Designing a minibinder against a streptococcal YCII-related protein

How does a binder cover a greasy surface that has charged groups along its edge? The YCII-related domain-containing protein of Streptococcus gallolyticus poses this problem. Burying its nonpolar side chains is favorable, but any carboxylate or amide covered along the way loses water and needs a new partner.

The target sequence is: MFTMDVVIKNHLIPDDKRDELFEKHAQWVQENYDSGAFLLMGPYTTKEMTGLIIGQADSKVAIEAIAQADAFYPDYADYVINEFNINKINPKIAEIK

The starting binder, 88 residues long, is: SLKTYTKEELEEVLEEAQEIIDEYEQNPNLSDEEKDELKQLKQVVKQLKKALRALARRNGMKLEEFLVMYYYVMLKVLVKKIKKKRAQ

Co-folded model of the target and the binder:
Amino acid sequence: MFTMDVVIKNHLIPDDKRDELFEKHAQWVQENYDSGAFLLMGPYTTKEMTGLIIGQADSKVAIEAIAQADAFYPDYADYVINEFNINKINPKIAEIK
Amino acid sequence: SLKTYTKEELEEVLEEAQEIIDEYEQNPNLSDEEKDELKQLKQVVKQLKKALRALARRNGMKLEEFLVMYYYVMLKVLVKKIKKKRAQ
């Protein structure tokens, strides 16, 4: 299991590429949701330009490969990755609306 | 500027998403994949509408602009994917 903060460096994104890069980034999120690599994700509501991903992958190398496939990699975002082991899962997570 | 959309584009993607939601909610025989798509659509539409209300109240604060842009782009990609799949 891992957490990944995607910290987007919006000030470095060229104005004429911003729409394309954000669309490709959203496609990357959707693809990894569809594959089951990303399990819970969304933007922080207390920080600009930062999103959280909680996901799964077979190894640290696999997590890094996922991050490197994002259109913002390497110049336009930082990827803060922390691996963790599950201790408890509350079944109420499936009931969040 | 964080805007990746016009007002017209935002209204169009919300309308397209709502049309899919309405069709799926009337179908008693959705596949597991279609049930998941419906859940994704409803969640992103809910969050986009929430962000739009917050933006209107706060006169365009940067955080709320980011949230609207984020959910718009996510909804746009999700709607495009579902429409492409359904057209096959």
């Amino acid at each position: 299991m891992f957490t990944m903060d995607v910290v987007i460096k919006n000030h470095l994104i060229p104005d004429d590429k911003r729409d394309e890069l954000f669309e490709k980034h959203a496609q990357w999120v959707q693809e990894n949701y569809d594959s089951g690599a990303f399990l819970l994700m969304g933007p922080y509501t207390t920080k600009e330009m930062t999103g959280l991903i909680i996901g799964q992958a077979d190894s640290k190398v696999a997590i890094e490969a996922i991050a490197q496939a994002d259109a913002f990699y390497p110049d336009y975002a930082d990827y803060v990755i922390n691996e963790f082991n599950i201790n408890k899962i509350n079944p109420k997570i499936a009931e969040i609306k | 500027s964080l805007k990746t959309y016009t007002k017209e584009e935002l209204e169009e993607v919300l309308e397209e998403a709502q049309e899919i939601i309405d069709e799926y909610e009337q179908n008693p025989n959705l596949s597991d994949e279609e049930k998941d798509e419906l859940k994704q659509l409803k969640q992103v539409v809910k969050q986009l509408k929430k962000a739009l209300r917050a933006l209107a109240r706060r006169n365009g604060m940067k955080l709320e602009e980011f949230l609207v842009m984020y959910y718009y782009v996510m909804l746009k990609v999700l709607v495009k994917k579902i429409k492409k799949k359904r057209a096959q």

A target helix presents F22, A26, V29 and Y33 among the polar D19, E23, Q30 and D34, with P43 on a nearby strand and M49 in a loop. The binder meets this surface mainly with its third helix, helped by its second helix and N-terminal loop. All structures and binding changes here are a computational model's predictions, not measurements. Each round mutates the best design so far.

Round 1 makes K46Y and K81H, and predicted binding is essentially unchanged. In the binder's second helix, Y46 loses the lysine's hydrogen bond to the backbone of target K97. In the third, H81 still rests on target Q30 and trades a salt bridge with D34 for a hydrogen bond. The pair is tolerated but not kept.

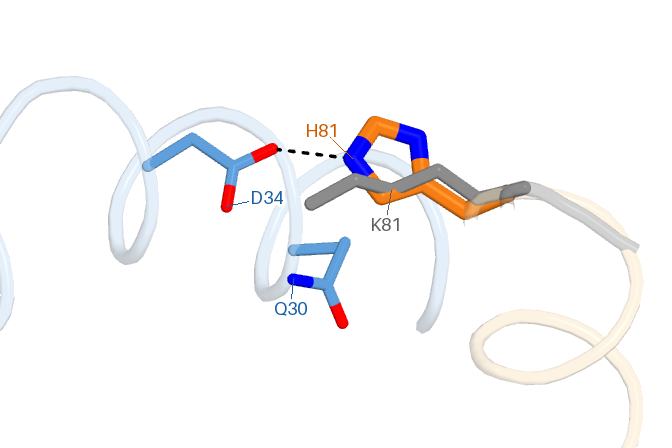
K81H beside target Q30 and D34, with the old side chain gray, the new one orange and target residues blue. Each close-up shows one of several predicted models, with close polar atoms joined by dashes; the text follows the consensus of the predictions, so the two can differ.

In round 2, L2F, Y70F and V77H make the design far less likely to bind, by the model. Originally, binder L2 touches target M49, Y70 lies on G42 and P43, and V77 fits against A26, Q27 and Q30. Histidine may be too bulky for the valine's place, but the model cannot position this variant reliably, so its contacts are unknown.

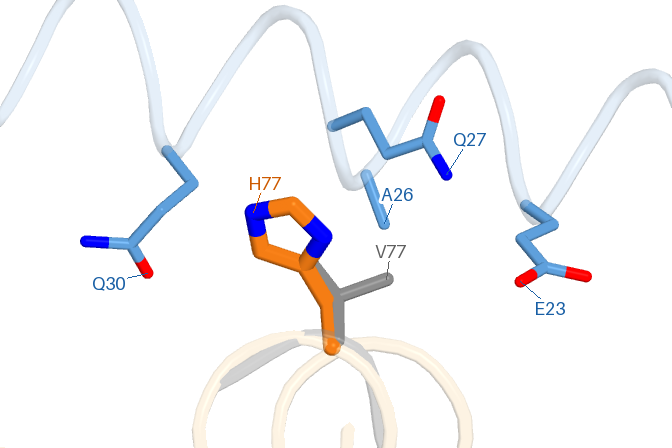
V77H laid onto the earlier design's pose, near target E23, A26, Q27 and Q30.

Round 3 pairs D36K with K46R, and predicted affinity falls. Binder D36, in the second helix, had hydrogen-bonded to target Y33. Lysine cannot accept a hydrogen bond as aspartate can, which may matter, though the uncertain binding geometry leaves either mutation suspect.

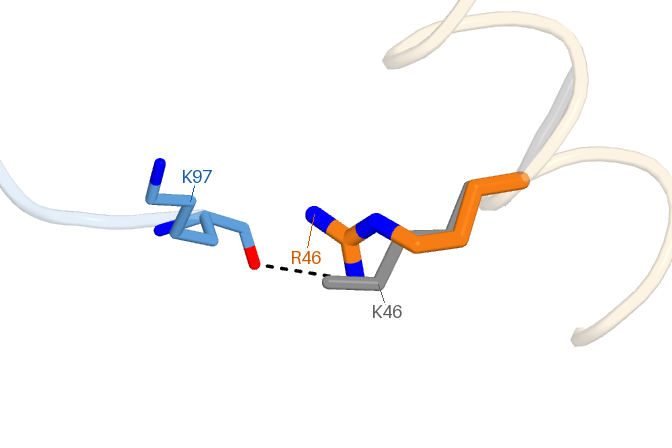
K46R beside target K97.

L2V and Y70F, in round 4, rank far lower, with no dependable docked structure. The binder's side chain at target M49 shrinks, and its ring at G42 and P43 loses a hydroxyl. Y70F is shared with round 2, hinting that the hydroxyl matters, but L2 changes both times too.

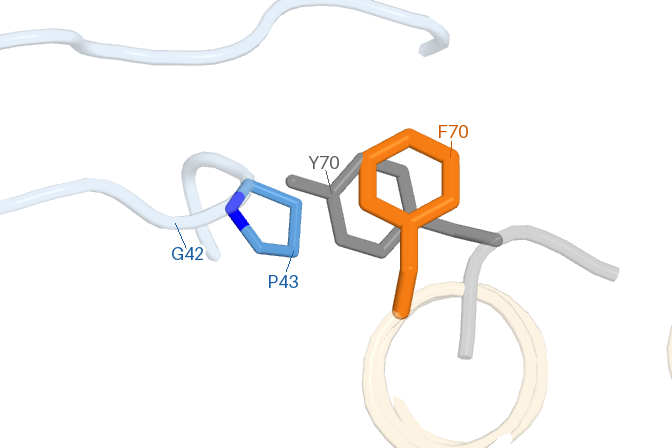
Y70F beside target G42 and P43.

Round 5 tries V73I and K80Y, which are expected to hurt badly. Binder V73 had touched target A26, and K80 had formed a salt bridge with E23. Extra bulk between the helices and the lost charge are both plausible causes, but no trustworthy complex emerges to separate them.

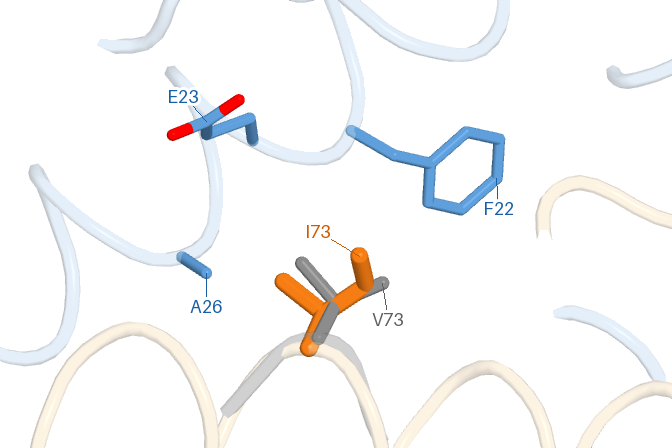
V73I laid onto the earlier design's pose, near target F22, E23 and A26.

With S1T and Q40L in round 6, predicted binding is greatly reduced and the binder's placement becomes uncertain. Its S1 only grazed target R18, whereas Q40, in the second helix, hydrogen-bonded to Q30 and lay against Y33. Leucine cannot make that bond, so it seems the likelier cause.

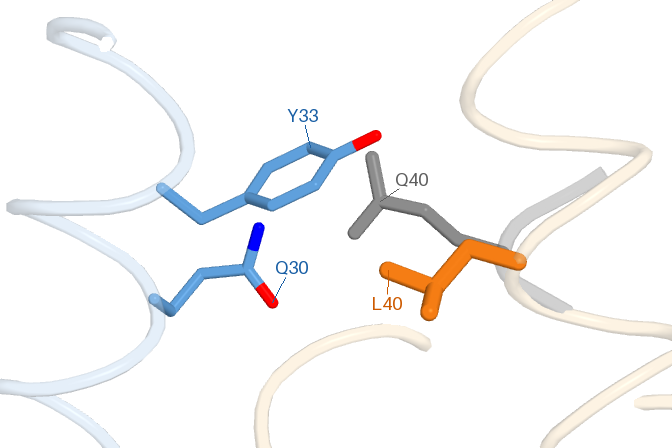
Q40L laid onto the earlier design's pose, near target Q30 and Y33.

Round 7 combines Q40L, M69G and M74P, and predicted affinity drops steeply. Binder M69 had covered target F22, and M74 had covered A26 and V29. Glycine has no side chain to offer, and proline disrupts helical hydrogen bonding, so the third helix itself may suffer. The model finds no convincing fit.

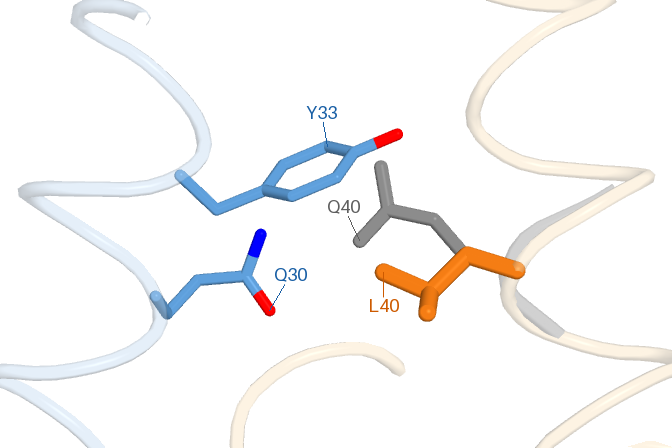
Q40L on the earlier design's pose, with target Q30 and Y33.

K46R and Y70L rank much lower in round 8, again without a reliable complex. Leucine removes the binder's flat ring from target G42 and P43. Aromatic rings stack well on proline, but that cannot be the whole story, since the Y70F variants keep a ring and also fare poorly.

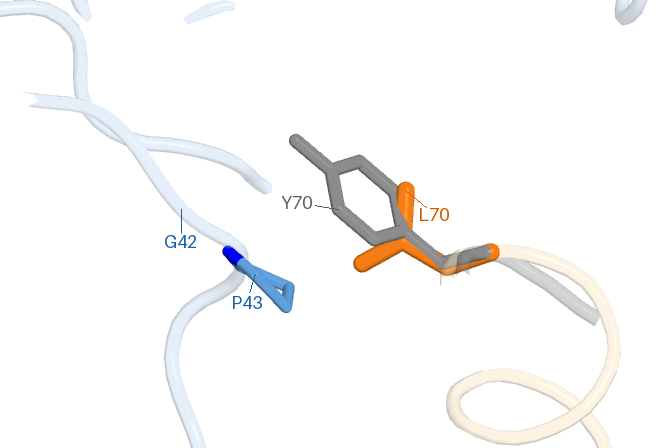
Y70L laid onto the earlier design's pose, near target G42 and P43.

Round 9 introduces L63V and M69Y in the third helix, and predicted binding is improved. Binder V63 keeps the leucine's contacts with target T45 and E48. Y69 still covers F22 and adds a hydrogen bond to D19, so one side chain serves both the greasy surface and its charged edge. Binder T4 also gains a hydrogen bond to D19, while F66 shifts from P43 toward F22. The tyrosine is an attractive explanation, though it is not tested alone. This becomes the best design so far.

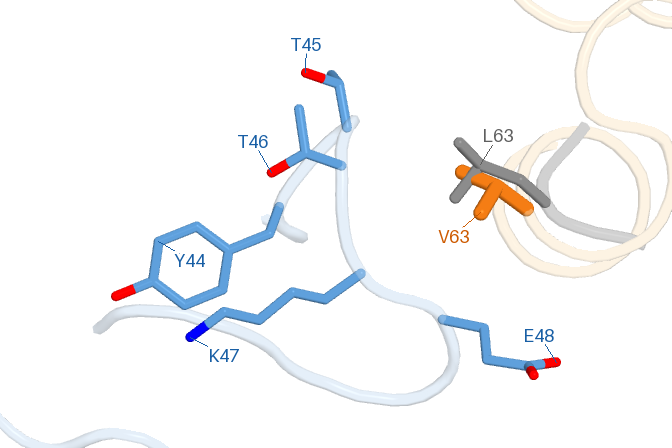
L63V beside target Y44, T45, T46, K47 and E48.

In round 10, T4I and K46R sharply reduce predicted binding. In the binder's N-terminal loop, I4 still touches target D19 but has no hydroxyl to bond with it. R46 leans on target K97 without the lysine's backbone hydrogen bond. Crowding a carboxylate with hydrocarbon is probably costly, and round 1 suggests that the K97 bond is more expendable.

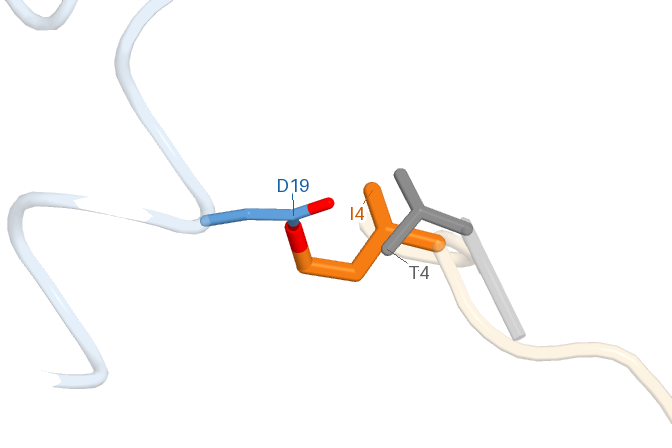
T4I beside target D19.

Round 11 brings Q40K and K81Y, and the design ranks far lower. Binder K40 gives up the hydrogen bond to target Q30 and pairs with D34, while Y81 loses the lysine's hold on both. Binder D36 ends up near the like-charged D34, and M74 leaves V29. The new salt bridge apparently cannot repay these disruptions.

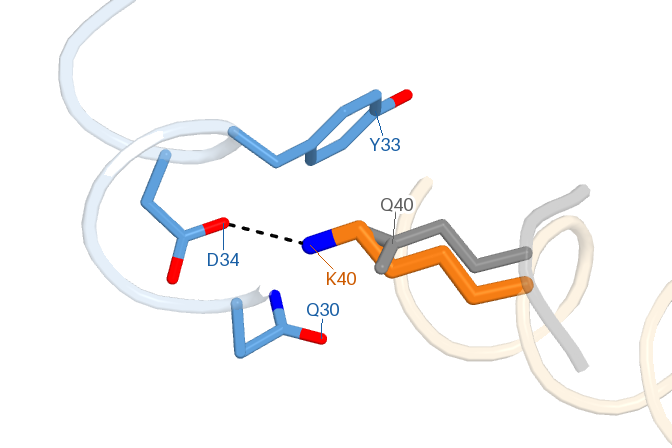
Q40K beside target Q30, Y33 and D34.

V63Q, F66R and K76R, in round 12, are expected to hurt severely. Binder V63 had touched target T45 and E48, F66 had lain on F22 and M49, and K76 had paired with E23. Putting a charge against F22 and M49 looks the least suitable change, although the model offers no credible arrangement to check.

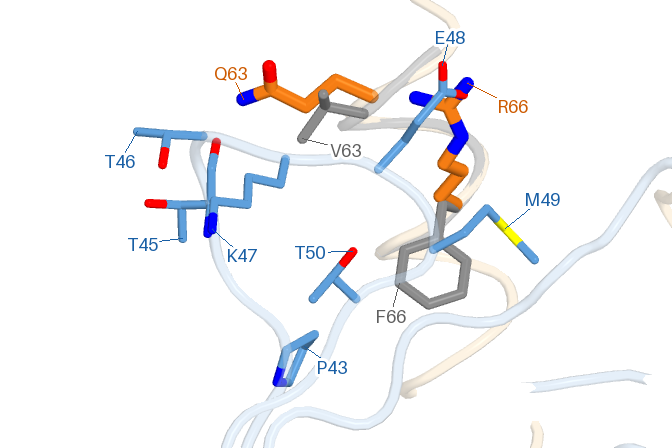
F66R and V63Q laid onto the earlier design's pose, near target P43 and T45 through T50.

Round 13 makes K62R, Y69R and M74Q, and predicted affinity falls a long way. Binder R62 gains a salt bridge with target E48. R69 stays on F22 but swaps the hydrogen bond to D19 for one to N10, bringing its charge near the positive R18. Polar Q74 hardly reaches A26 and V29. Repulsion and poorer packing probably outweigh the gains.

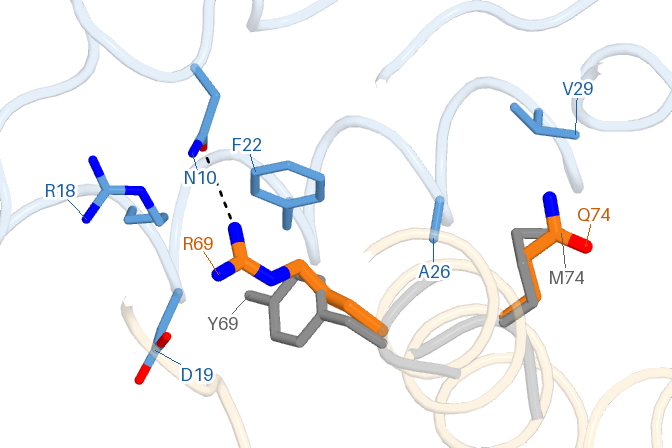
Y69R and M74Q among target N10, R18, D19, F22, A26 and V29.

With T4D and K76F in round 14, binding is much less likely, by the model. Binder D4 replaces a hydrogen bond to target D19 with a like charge, and F76 abandons the salt bridge to E23. Each takes a partner from a target carboxylate, a likely reason for the decline.

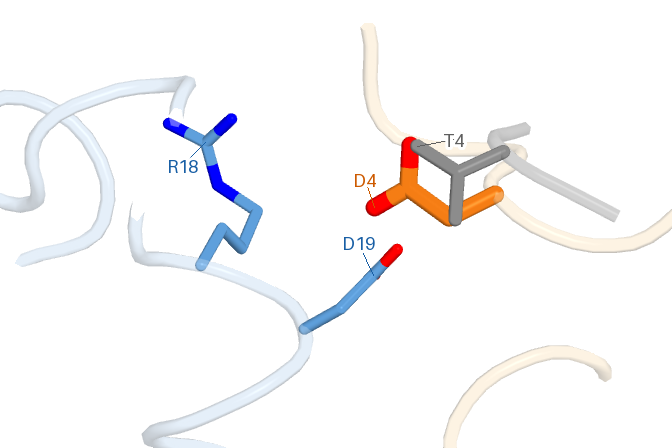
T4D beside target R18 and D19.

Round 15 tries V63S and Y71N, and the design ranks higher. Binder S63 lets go of target T45 and E48, N71 lets go of P43, and K62 leaves E48. Meanwhile, binder F66 gains target I8 and P43, and L2 touches M49. Smaller side chains may let the helix settle differently, but the contacts do not clearly explain the gain. Both mutations carry forward.

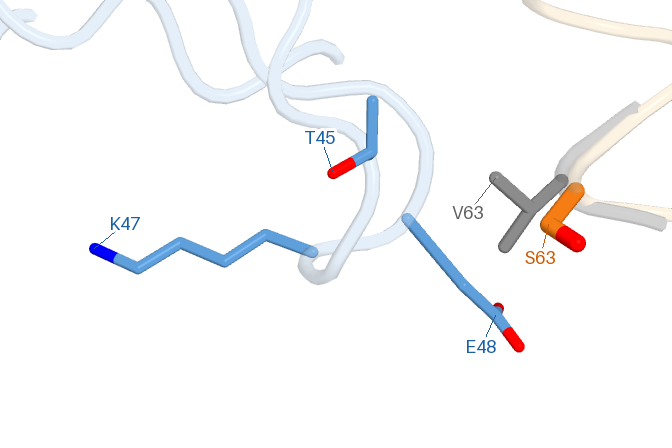
V63S beside target T45, K47 and E48.

In round 16, E64D, F66Y and N71Y raise predicted affinity. Binder position 64 has no lasting target contact before or after. Y66 keeps target F22 and M49 but releases I8 and P43, while the restored Y71 returns to P43. Binder L2 leaves M49, and K80 loses its salt bridge with E23. Renewed aromatic cover of the proline may help, though no mutation is isolated. This is now the best design so far.

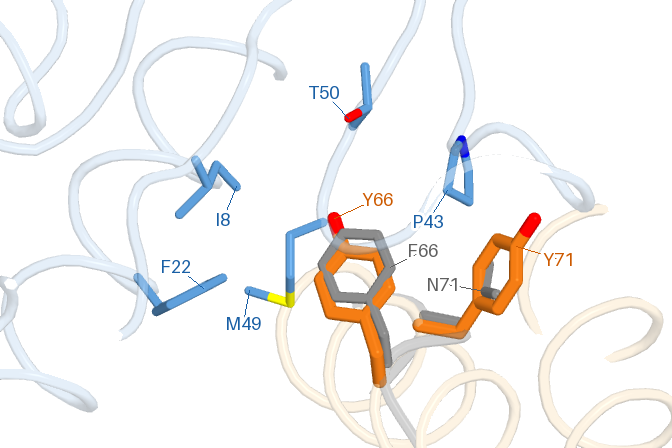
F66Y and N71Y among target I8, F22, P43, M49 and T50.

Round 17 applies S1G, D36E and Y69D, and predicted binding is greatly reduced, with no secure placement. Binder S1 scarcely met target R18, and D36E lengthens the side chain that bonded to Y33. Y69D looks most damaging, since it removes the ring from F22 and would put a negative charge near D19.

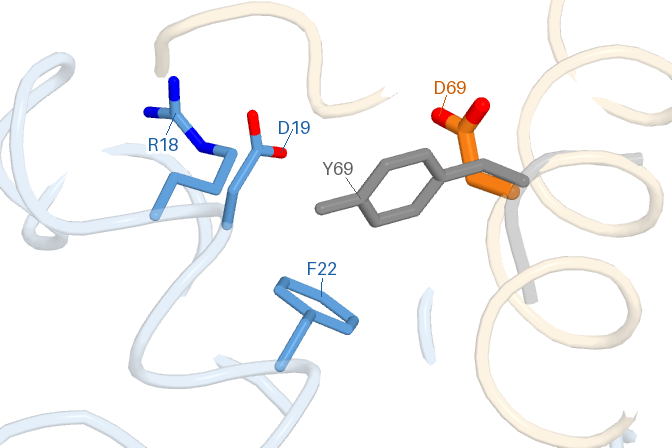
Y69D laid onto the earlier design's pose, near target R18, D19 and F22.

The best design overall comes from round 16. It carries L63S, E64D, F66Y and M69Y, ranks far above the start, and has a confidently predicted interface.

Its sequence is: SLKTYTKEELEEVLEEAQEIIDEYEQNPNLSDEEKDELKQLKQVVKQLKKALRALARRNGMKSDEYLVYYYYVMLKVLVKKIKKKRAQ

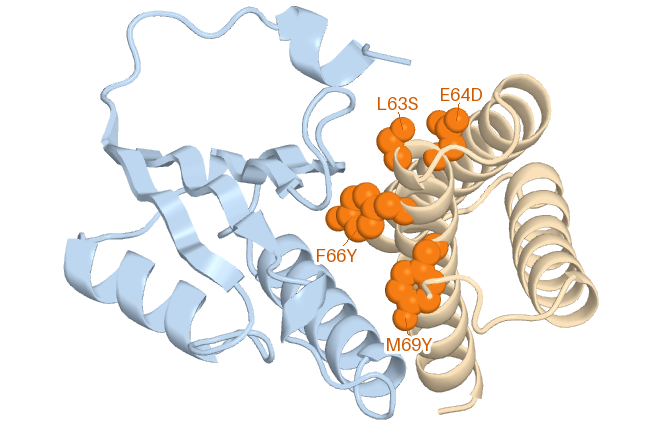
The final complex, with the target pale blue, the binder pale orange and side chains that differ from the start as orange spheres.

The predictions favor a binder helix with an aromatic and nonpolar face. Y66 and Y69 cover target F22, with Y66 also reaching M49. L67, Y70 and Y71 surround target P43, while M74 and the compact V77 lie on the target helix around A26. Binder position 63 can be small and need not touch the target.

Around that face, the model favors matched polar partners: binder T4 and Y69 donating hydrogen bonds to target D19, K76 pairing with E23, K81 with D34, Q40 bonding to Q30, and D36 to Y33. Binder K46, at the backbone of target K97, seems less essential, though every variant with arginine there ranks lower. Since the mutations all come in groups, the cautions are inferences: avoid acids near target D19, charged residues at binder 66 and 69, replacing binder Y70 or Q40, and glycine or proline within the binding helix.